Q: The target is a NIPSNAP family protein from Paraburkholderia: MIYELRQYTPNPEKESIMRERFLKTLPLFEKHGLTLVFATNPVEDPRQLWYVLSFESEPARVAAWAAFLADPEWLEIKKQSEVGGPVLQEIKKSILAGDSAVAEALAASK
The starting binder is a nanobody, numbered sequentially: QVQLQESGGGLVQAGGSLRLSCAASGNIDSNNDFGWYRQAPGKEREFVAAIDSKGETYYADSVKGRFTISRDNAKNTVYLQMNSLKPEDTAVYYCASWNDRYWGQGTQVTVSS

A model of the two together, with the target as the first chain:
Amino acid sequence: MIYELRQYTPNPEKESIMRERFLKTLPLFEKHGLTLVFATNPVEDPRQLWYVLSFESEPARVAAWAAFLADPEWLEIKKQSEVGGPVLQEIKKSILAGDSAVAEALAASK
Amino acid sequence: QVQLQESGGGLVQAGGSLRLSCAASGNIDSNNDFGWYRQAPGKEREFVAAIDSKGETYYADSVKGRFTISRDNAKNTVYLQMNSLKPEDTAVYYCASWNDRYWGQGTQVTVSS
């Protein structure tokens, strides 16, 4: 199991468009195996969107993104959301893996 | 935000080779993953190859053994070496950044028999 943390900073006046696009994207994530774990906002900058995806493995992550980016519905959603210009100013991504000793300890505690 | 510029497309005879380039610029995350896709007229865009931030490569079955994806992180450039080209490889080829979910403008590859 691996995780991908994504941190979005919207362009000025694009916060609502970013959030609306994200909500429209969630069914496509499910369709292509990008499993949403949670989505939230940092307290220090609530305009940002932070979310975590989970995947069974790196090959599964690659396959899921490959399929999602080719989906005509995503291509249309992106096109329509960016008629007035780019929605996002910055994207940060981190690939996260669990410490196996920590994971065993958490499973034992239930 | 990342900007992508494809180049290297053109007309080539079956059995020939081409090397596509994708120059990435802008706010590039060192953990970025890149891919190549293609779209023939009247068909859906399909996955061709991907390279992750660690340099691991992935290929569609239709191009495995003929195409090679690589990256030069110092130049922020992704390459697609296409060998043993067939007429069915004719398409517009797109470079994609998975982090930014952006596509380049595409470069035309035409393989004549």
């Amino acid at each position: 199991m691996i995780y991908e943390l994504r941190q979005y900073t919207p362009n000025p006046e694009k916060e609502s468009i970013m959030r609306e696009r994200f909500l429209k994207t969630l069914p496509l994530f499910e369709k292509h195996g990008l499993t949403l774990v949670f989505a939230t906002n940092p307290v220090e900058d609530p305009r940002q969107l932070w979310y975590v995806l989970s995947f069974e493995s790196e090959p599964a992550r690659v396959a899921a993104w490959a399929a999602f980016l080719a989906d005509p519905e995503w291509l249309e959603i992106k096109k329509q959301s960016e008629v007035g210009g780019p929605v996002l100013q910055e994207i940060k991504k981190s690939i996260l893996a669990g410490d196996s000793a920590v994971a065993e300890a958490l499973a034992a505690s239930k | 935000q990342v900007q992508l510029q494809e180049s290297g497309g053109g007309l080539v005879q079956a059995g020939g080779s081409l090397r596509l380039s994708c120059a990435a610029s802008g706010n590039i995350d060192s953990n970025n993953d890149f891919g190549w896709y293609r779209q023939a007229p009247g068909k859906e865009r399909e996955f061709v190859a991907a390279i992750d931030s660690k340099g691991e490569t992935y290929y569609a079955d239709s191009v495995k053994g003929r195409f090679t994806i690589s990256r030069d992180n110092a130049k922020n450039t992704v390459y697609l070496q296409m060998n043993s080209l067939k007429p069915e490889d004719t398409a517009v080829y797109y470079c994609a950044s998975w982090n930014d979910r952006y596509w380049g403008q595409g470069t035309q590859v035409t393989v004549s028999s």
How does it sit?

A: Its CDR3 residues W98 and R101 lie against a helical target surface around W65 and L69, flanked by framework residues Y37, F47 and W103. In CDR1, D33 forms salt bridges with target R61 and K93. Every structure and outcome here is computed, not measured. Changes are to the binder, and the best design so far is the template.

Q: CDR2's K54 has no steady target contact. Is K54R predicted to bind better or worse?

A: Better, by prediction, so it becomes the template. R54 also lacks steady contacts. Binder Y37 gains target L69, but the cause is unclear.

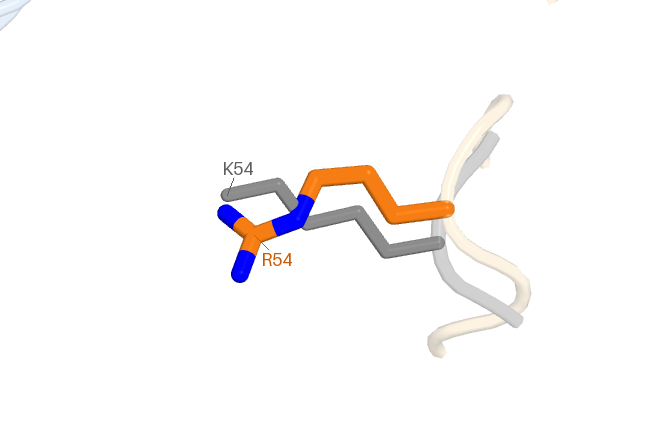
K54R, with no target residue near enough to draw; close-ups show old side chains gray, new ones orange and target residues blue. These views use one predicted model apiece and draw its polar contacts as dashes; some don't hold up in repeat predictions, and the text doesn't count them.

Q: In CDR2, S53 grazes target K93 and Y58 rests on target P59 and V62. Does S53E/Y58D preserve modelled binding?

A: No, predicted binding falls sharply, with no reliable pose. Losing aromatic packing and adding acids near target E58 may both hurt.

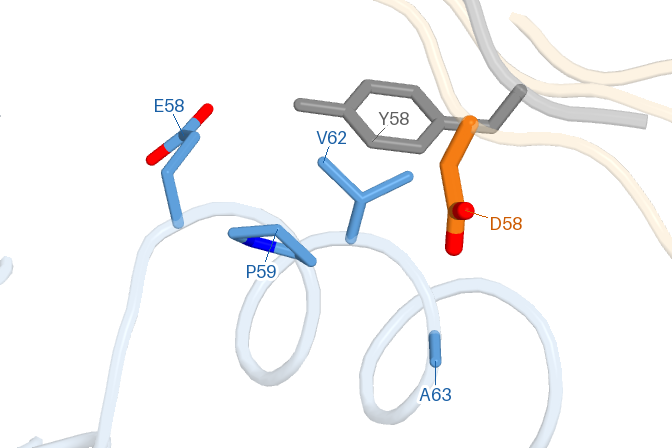
Y58D with target E58, P59, V62 and A63.

Q: CDR3's D100 lies against target I91. What happens with D100N?

A: Predicted binding drops steeply, and no convincing pose emerges. That one contact doesn't explain such sensitivity.

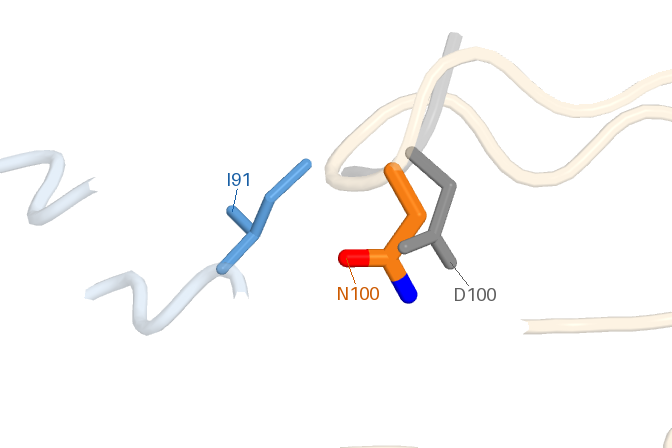
D100N, overlaid on the template's pose, with target I91.

Q: W98 contacts target V62, W65, A66 and L69. Which way does W98F move computed binding?

A: Upward in the prediction, and it carries forward. F98 keeps all but V62, while binder Y37 loses L69. The smaller ring may fit this hydrophobic patch more comfortably.

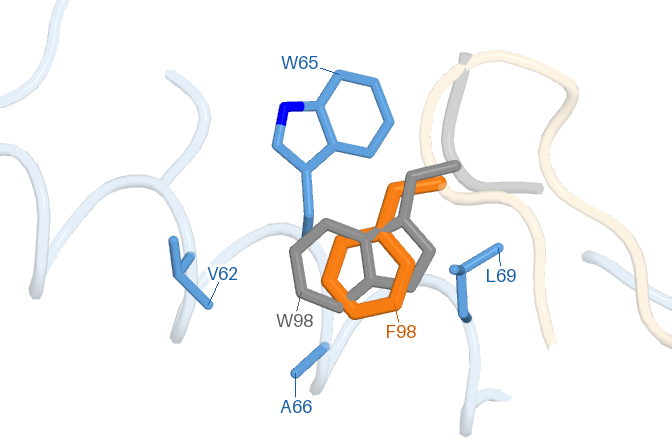
W98F with target V62, W65, A66 and L69.

Q: CDR2's D52 sits near the like-charged target E58, and D100 brushes target K78 and I91. Is D52E/D100S better, worse or equivalent?

A: Far worse, as modelled, without a dependable pose. The longer acid could aggravate repulsion, though replacing D100 has already proved costly.

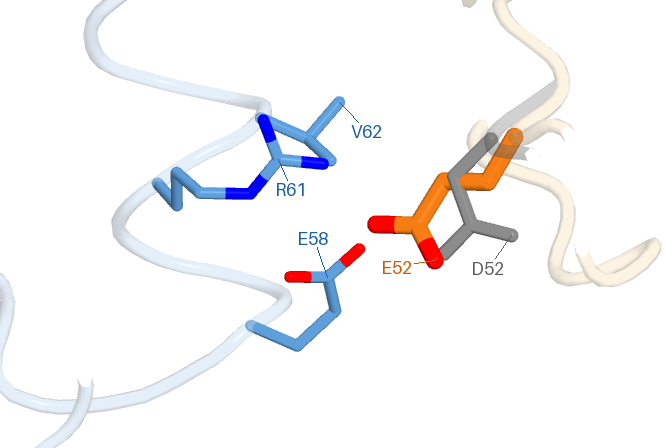
D52E, overlaid on the template's pose, with target E58, R61 and V62.

Q: Is A50F/F98D/R101N/Y102R expected to bind better or worse? CDR2's A50 grazes target V62, F98 covers the hydrophobic patch, and Y102 meets target K78. R101 hydrogen-bonds to target Y8 and packs against Y8, W65, F68, L69 and W74, near positive R6 and R21.

A: Much worse, the prediction says. F50 packs against V62 and D98 bonds to target R6 and K93, but N101 and R102 make only glancing contact. Uncovering the hydrophobic surface probably outweighs the polar gains.

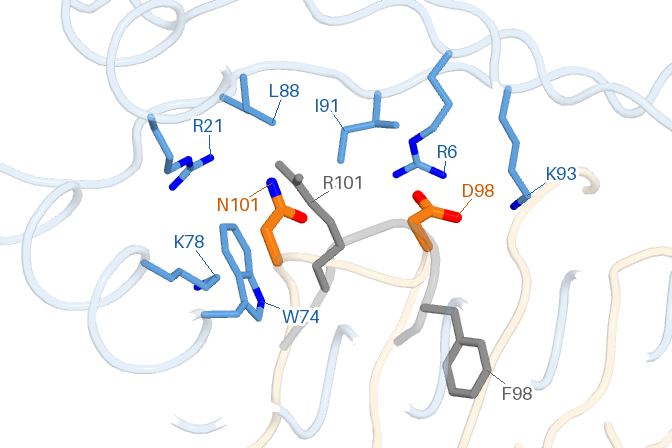
R101N and F98D with target R6, R21, W74, K78, L88, I91 and K93.

Q: D52 neighbors target E58, and Y58 covers target P59 and V62. Does modelled binding survive D52F/Y58H?

A: It is predicted to weaken greatly. The pose shifts: F52 meets target V62, W65 and A66, H58 moves to A66, and binder D33 loses its bridge to R61. The new ring may displace the binder.

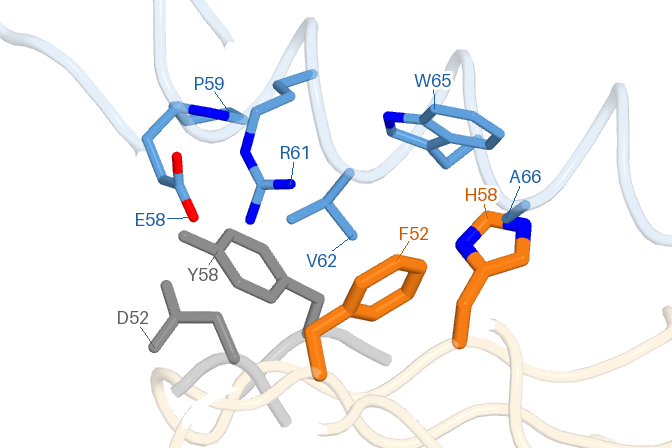
D52F and Y58H with target E58, P59, R61, V62, W65 and A66.

Q: What happens with N27F/D33N/D52T/R101M? CDR1's N27 hydrogen-bonds to target Q89's backbone, D33 bridges target R61 and K93, D52 adjoins target E58, and R101 reaches target Y8 and the hydrophobic surface.

A: Expected binding decreases sharply. M101 retains W65, L69 and W74, but the other three hardly engage. Losing D33's salt bridges is a plausible, unisolated cause.

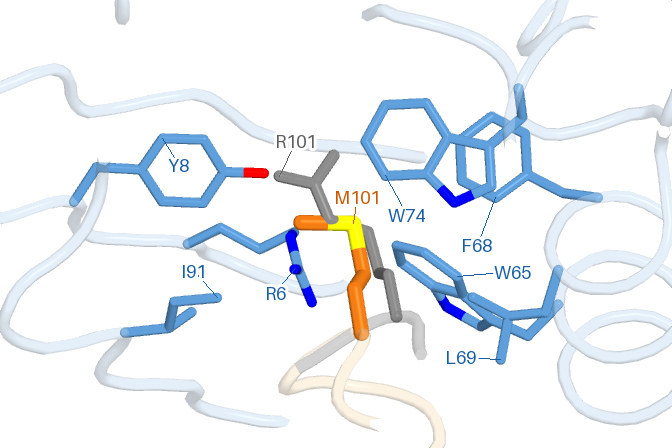
R101M with target R6, Y8, W65, F68, L69, W74 and I91.

Q: F98 lies on target W65, A66 and L69. Which direction does F98V take computed binding?

A: Far downward, by prediction. V98 loses A66, and binder N31 and D33 each lose a bond to target K93. Valine is probably too small to seat the interface the same way.

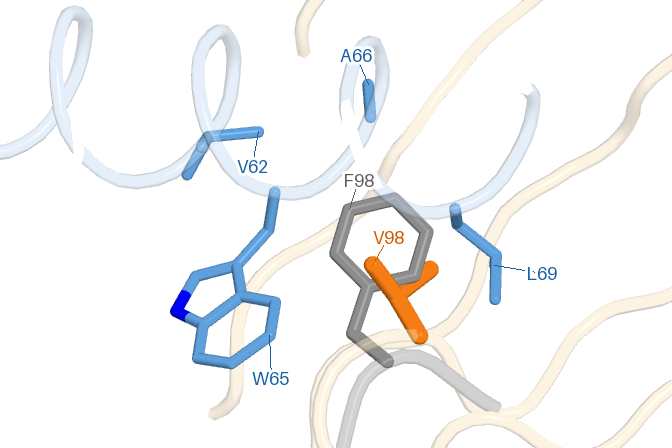
F98V with target V62, W65, A66 and L69.

Q: Evaluate A50W/F98M/D100W/R101I. A50 skims target V62, D100 skims target K78 and I91, and F98 and R101 share the hydrophobic surface.

A: About equivalent in the model, so the template stays. W50 spans target V62, W65, A66 and L69, perhaps compensating for reduced packing by M98 and I101. W100 just grazes I91, so D100 is replaceable in this combination.

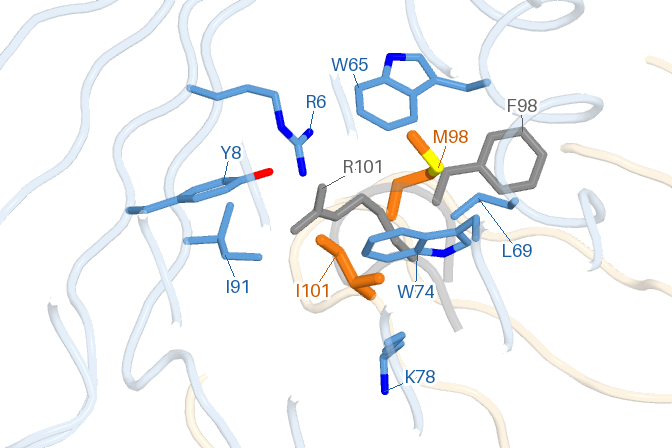
R101I and F98M with target R6, Y8, W65, L69, W74, K78 and I91.

Q: CDR1's N32 brushes target K93, and R101 packs near target R6 and R21. Is N32Y/R101F predicted to bind better or worse?

A: Better, in the prediction, making it the template. Y32 has no steady contact. F101 gives up target Y8 but packs against W65, F68, L69, W74 and K78. Removing charge repulsion while keeping packing may help, though neither change is isolated.

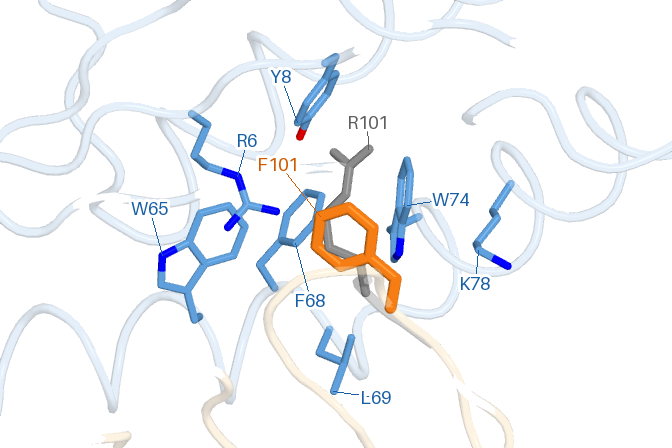
R101F with target R6, Y8, W65, F68, L69, W74 and K78.

Q: S53 lightly touches target K93. Is modelled binding preserved with S53D?

A: Essentially yes, by prediction, and the template stands. D53 bridges K93 but approaches target E58, so attraction and repulsion may cancel.

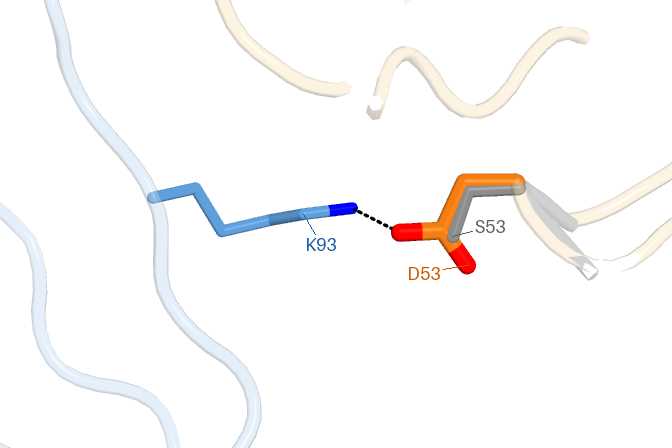
S53D with target K93.

Q: What does D33S/Y58D/S97A/D100E do? D33 bridges target R61 and K93, and Y58 covers target P59 and V62. S97 grazes target L69, and D100 grazes target R6, K78 and I91.

A: Predicted binding collapses, leaving no trustworthy pose. Salt bridges and aromatic packing are removed together, so blame can't be apportioned.

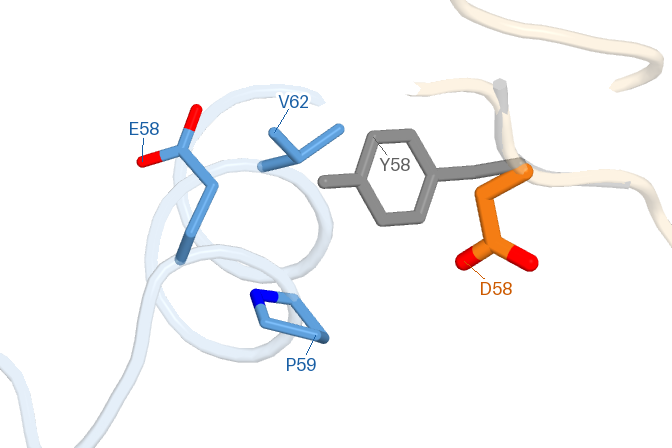
Y58D, overlaid on the template's pose, with target E58, P59 and V62.

Q: Where does N27K/A50L/Y58W/S97W send predicted binding? N27, A50 and S97 skim target E90, V62 and L69 respectively, while Y58 rests on target P59 and V62.

A: Steeply down in the model. L50 and W58 pack against V62, W58 trades P59 for E58, and K27 and W97 find no steady partner. Binder N31 loses its hydrogen bonds to target K93, perhaps because added bulk disturbs the loops.

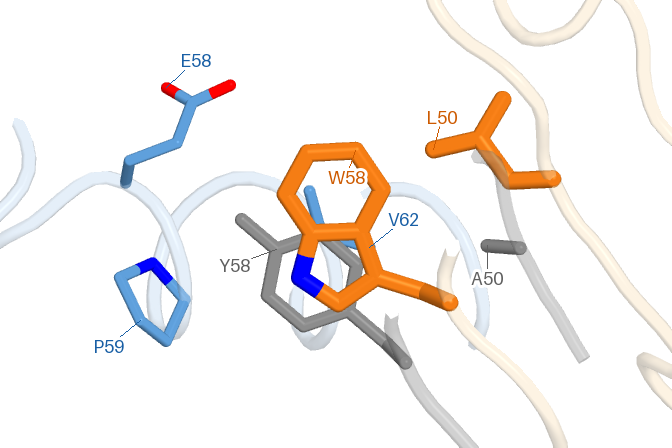
Y58W and A50L with target E58, P59 and V62.

Q: N99's backbone hydrogen-bonds to target R6, and F101 covers target W65, F68, L69, W74 and K78. Is N99Q/F101M better, worse or equivalent?

A: A far worse predicted binder. Q99 keeps R6 and adds target I91 and K93, while M101 keeps all but K78 and bonds to W74. These contacts don't explain the loss.

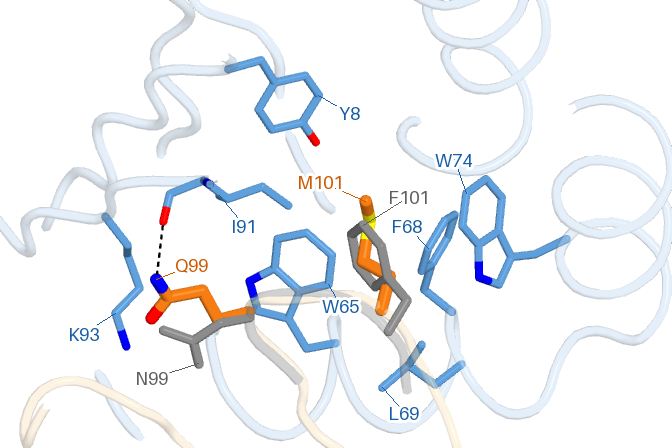
F101M and N99Q with target Y8, W65, F68, L69, W74, I91 and K93.

Q: D52 still faces target E58. Is D52N expected to bind better or worse?

A: Neither; predicted binding is about the same, and the template is unchanged. N52 hydrogen-bonds to E58 and binder R54 bridges it, but binder E56 now lies near that acid, possibly offsetting the gain.

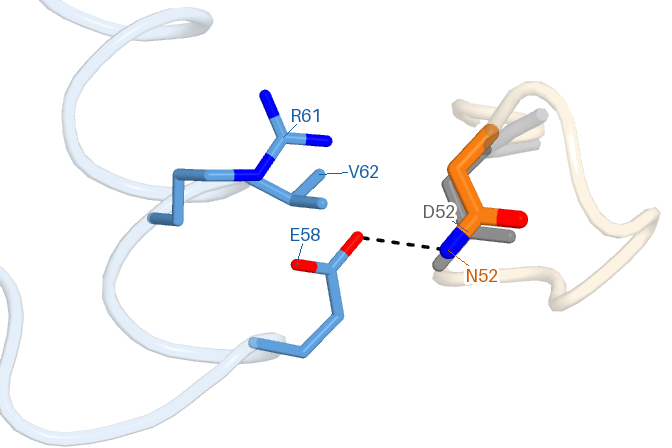
D52N with target E58, R61 and V62.

Q: Does D29F/D52N/F101Q/Y102M preserve computed binding? CDR1's D29 has no steady contact, D52 faces target E58, F101 covers the hydrophobic surface, and Y102 brushes target K78 and P86.

A: Preserved and improved, by prediction, so all four carry forward. N52 and R54 again engage E58. Q101 packs against target F68, L69 and W74, M102 grazes K78, and F29 has no steady partner. D52N alone is neutral, so the others likely contribute, though the contacts don't show how.

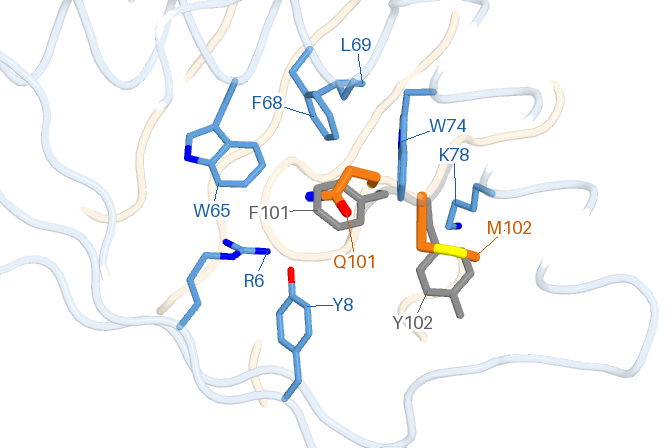
F101Q and Y102M with target R6, Y8, W65, F68, L69, W74 and K78.

Q: Which design is best overall?

A: That one, predicted to bind far better than the start, with a confidently modelled interface. It carries D29F/N32Y/D52N/K54R/W98F/R101Q/Y102M: QVQLQESGGGLVQAGGSLRLSCAASGNIFSNYDFGWYRQAPGKEREFVAAINSRGETYYADSVKGRFTISRDNAKNTVYLQMNSLKPEDTAVYYCASFNDQMWGQGTQVTVSS

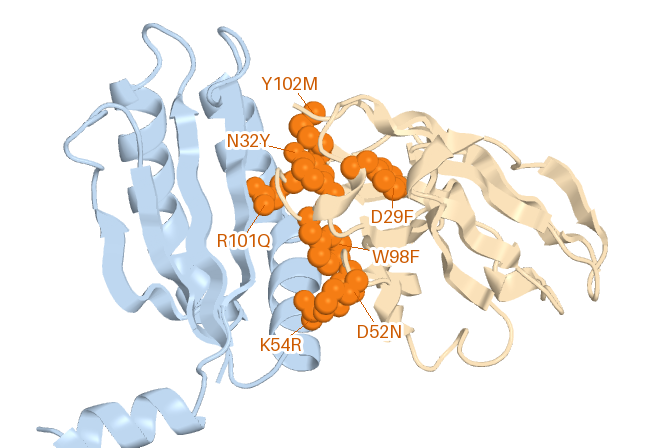
The final complex, target pale blue and binder pale orange, with side chains that differ from the start as orange spheres.

Q: What does this target want from a binder?

A: The predictions favor covering its hydrophobic helical surface. At binder position 98, phenylalanine suits target W65, A66 and L69 better than tryptophan or valine. At 101, the best designs put uncharged phenylalanine or glutamine against target F68, L69 and W74, though both methionine combinations fare badly. Framework Y37, F47 and W103 extend the packing.

Around that core, the favored designs keep binder Y58 on target P59 and V62, N99 bonded to target R6, N31 bonded to target K93, and acidic D33 between target R61 and K93. N52 and R54 complement target E58, although making those bonds alone brings no predicted gain.

The predictions argue against valine at 98, asparagine at 100, and combinations that replace D33 or Y58. Extra contacts don't guarantee better predicted binding.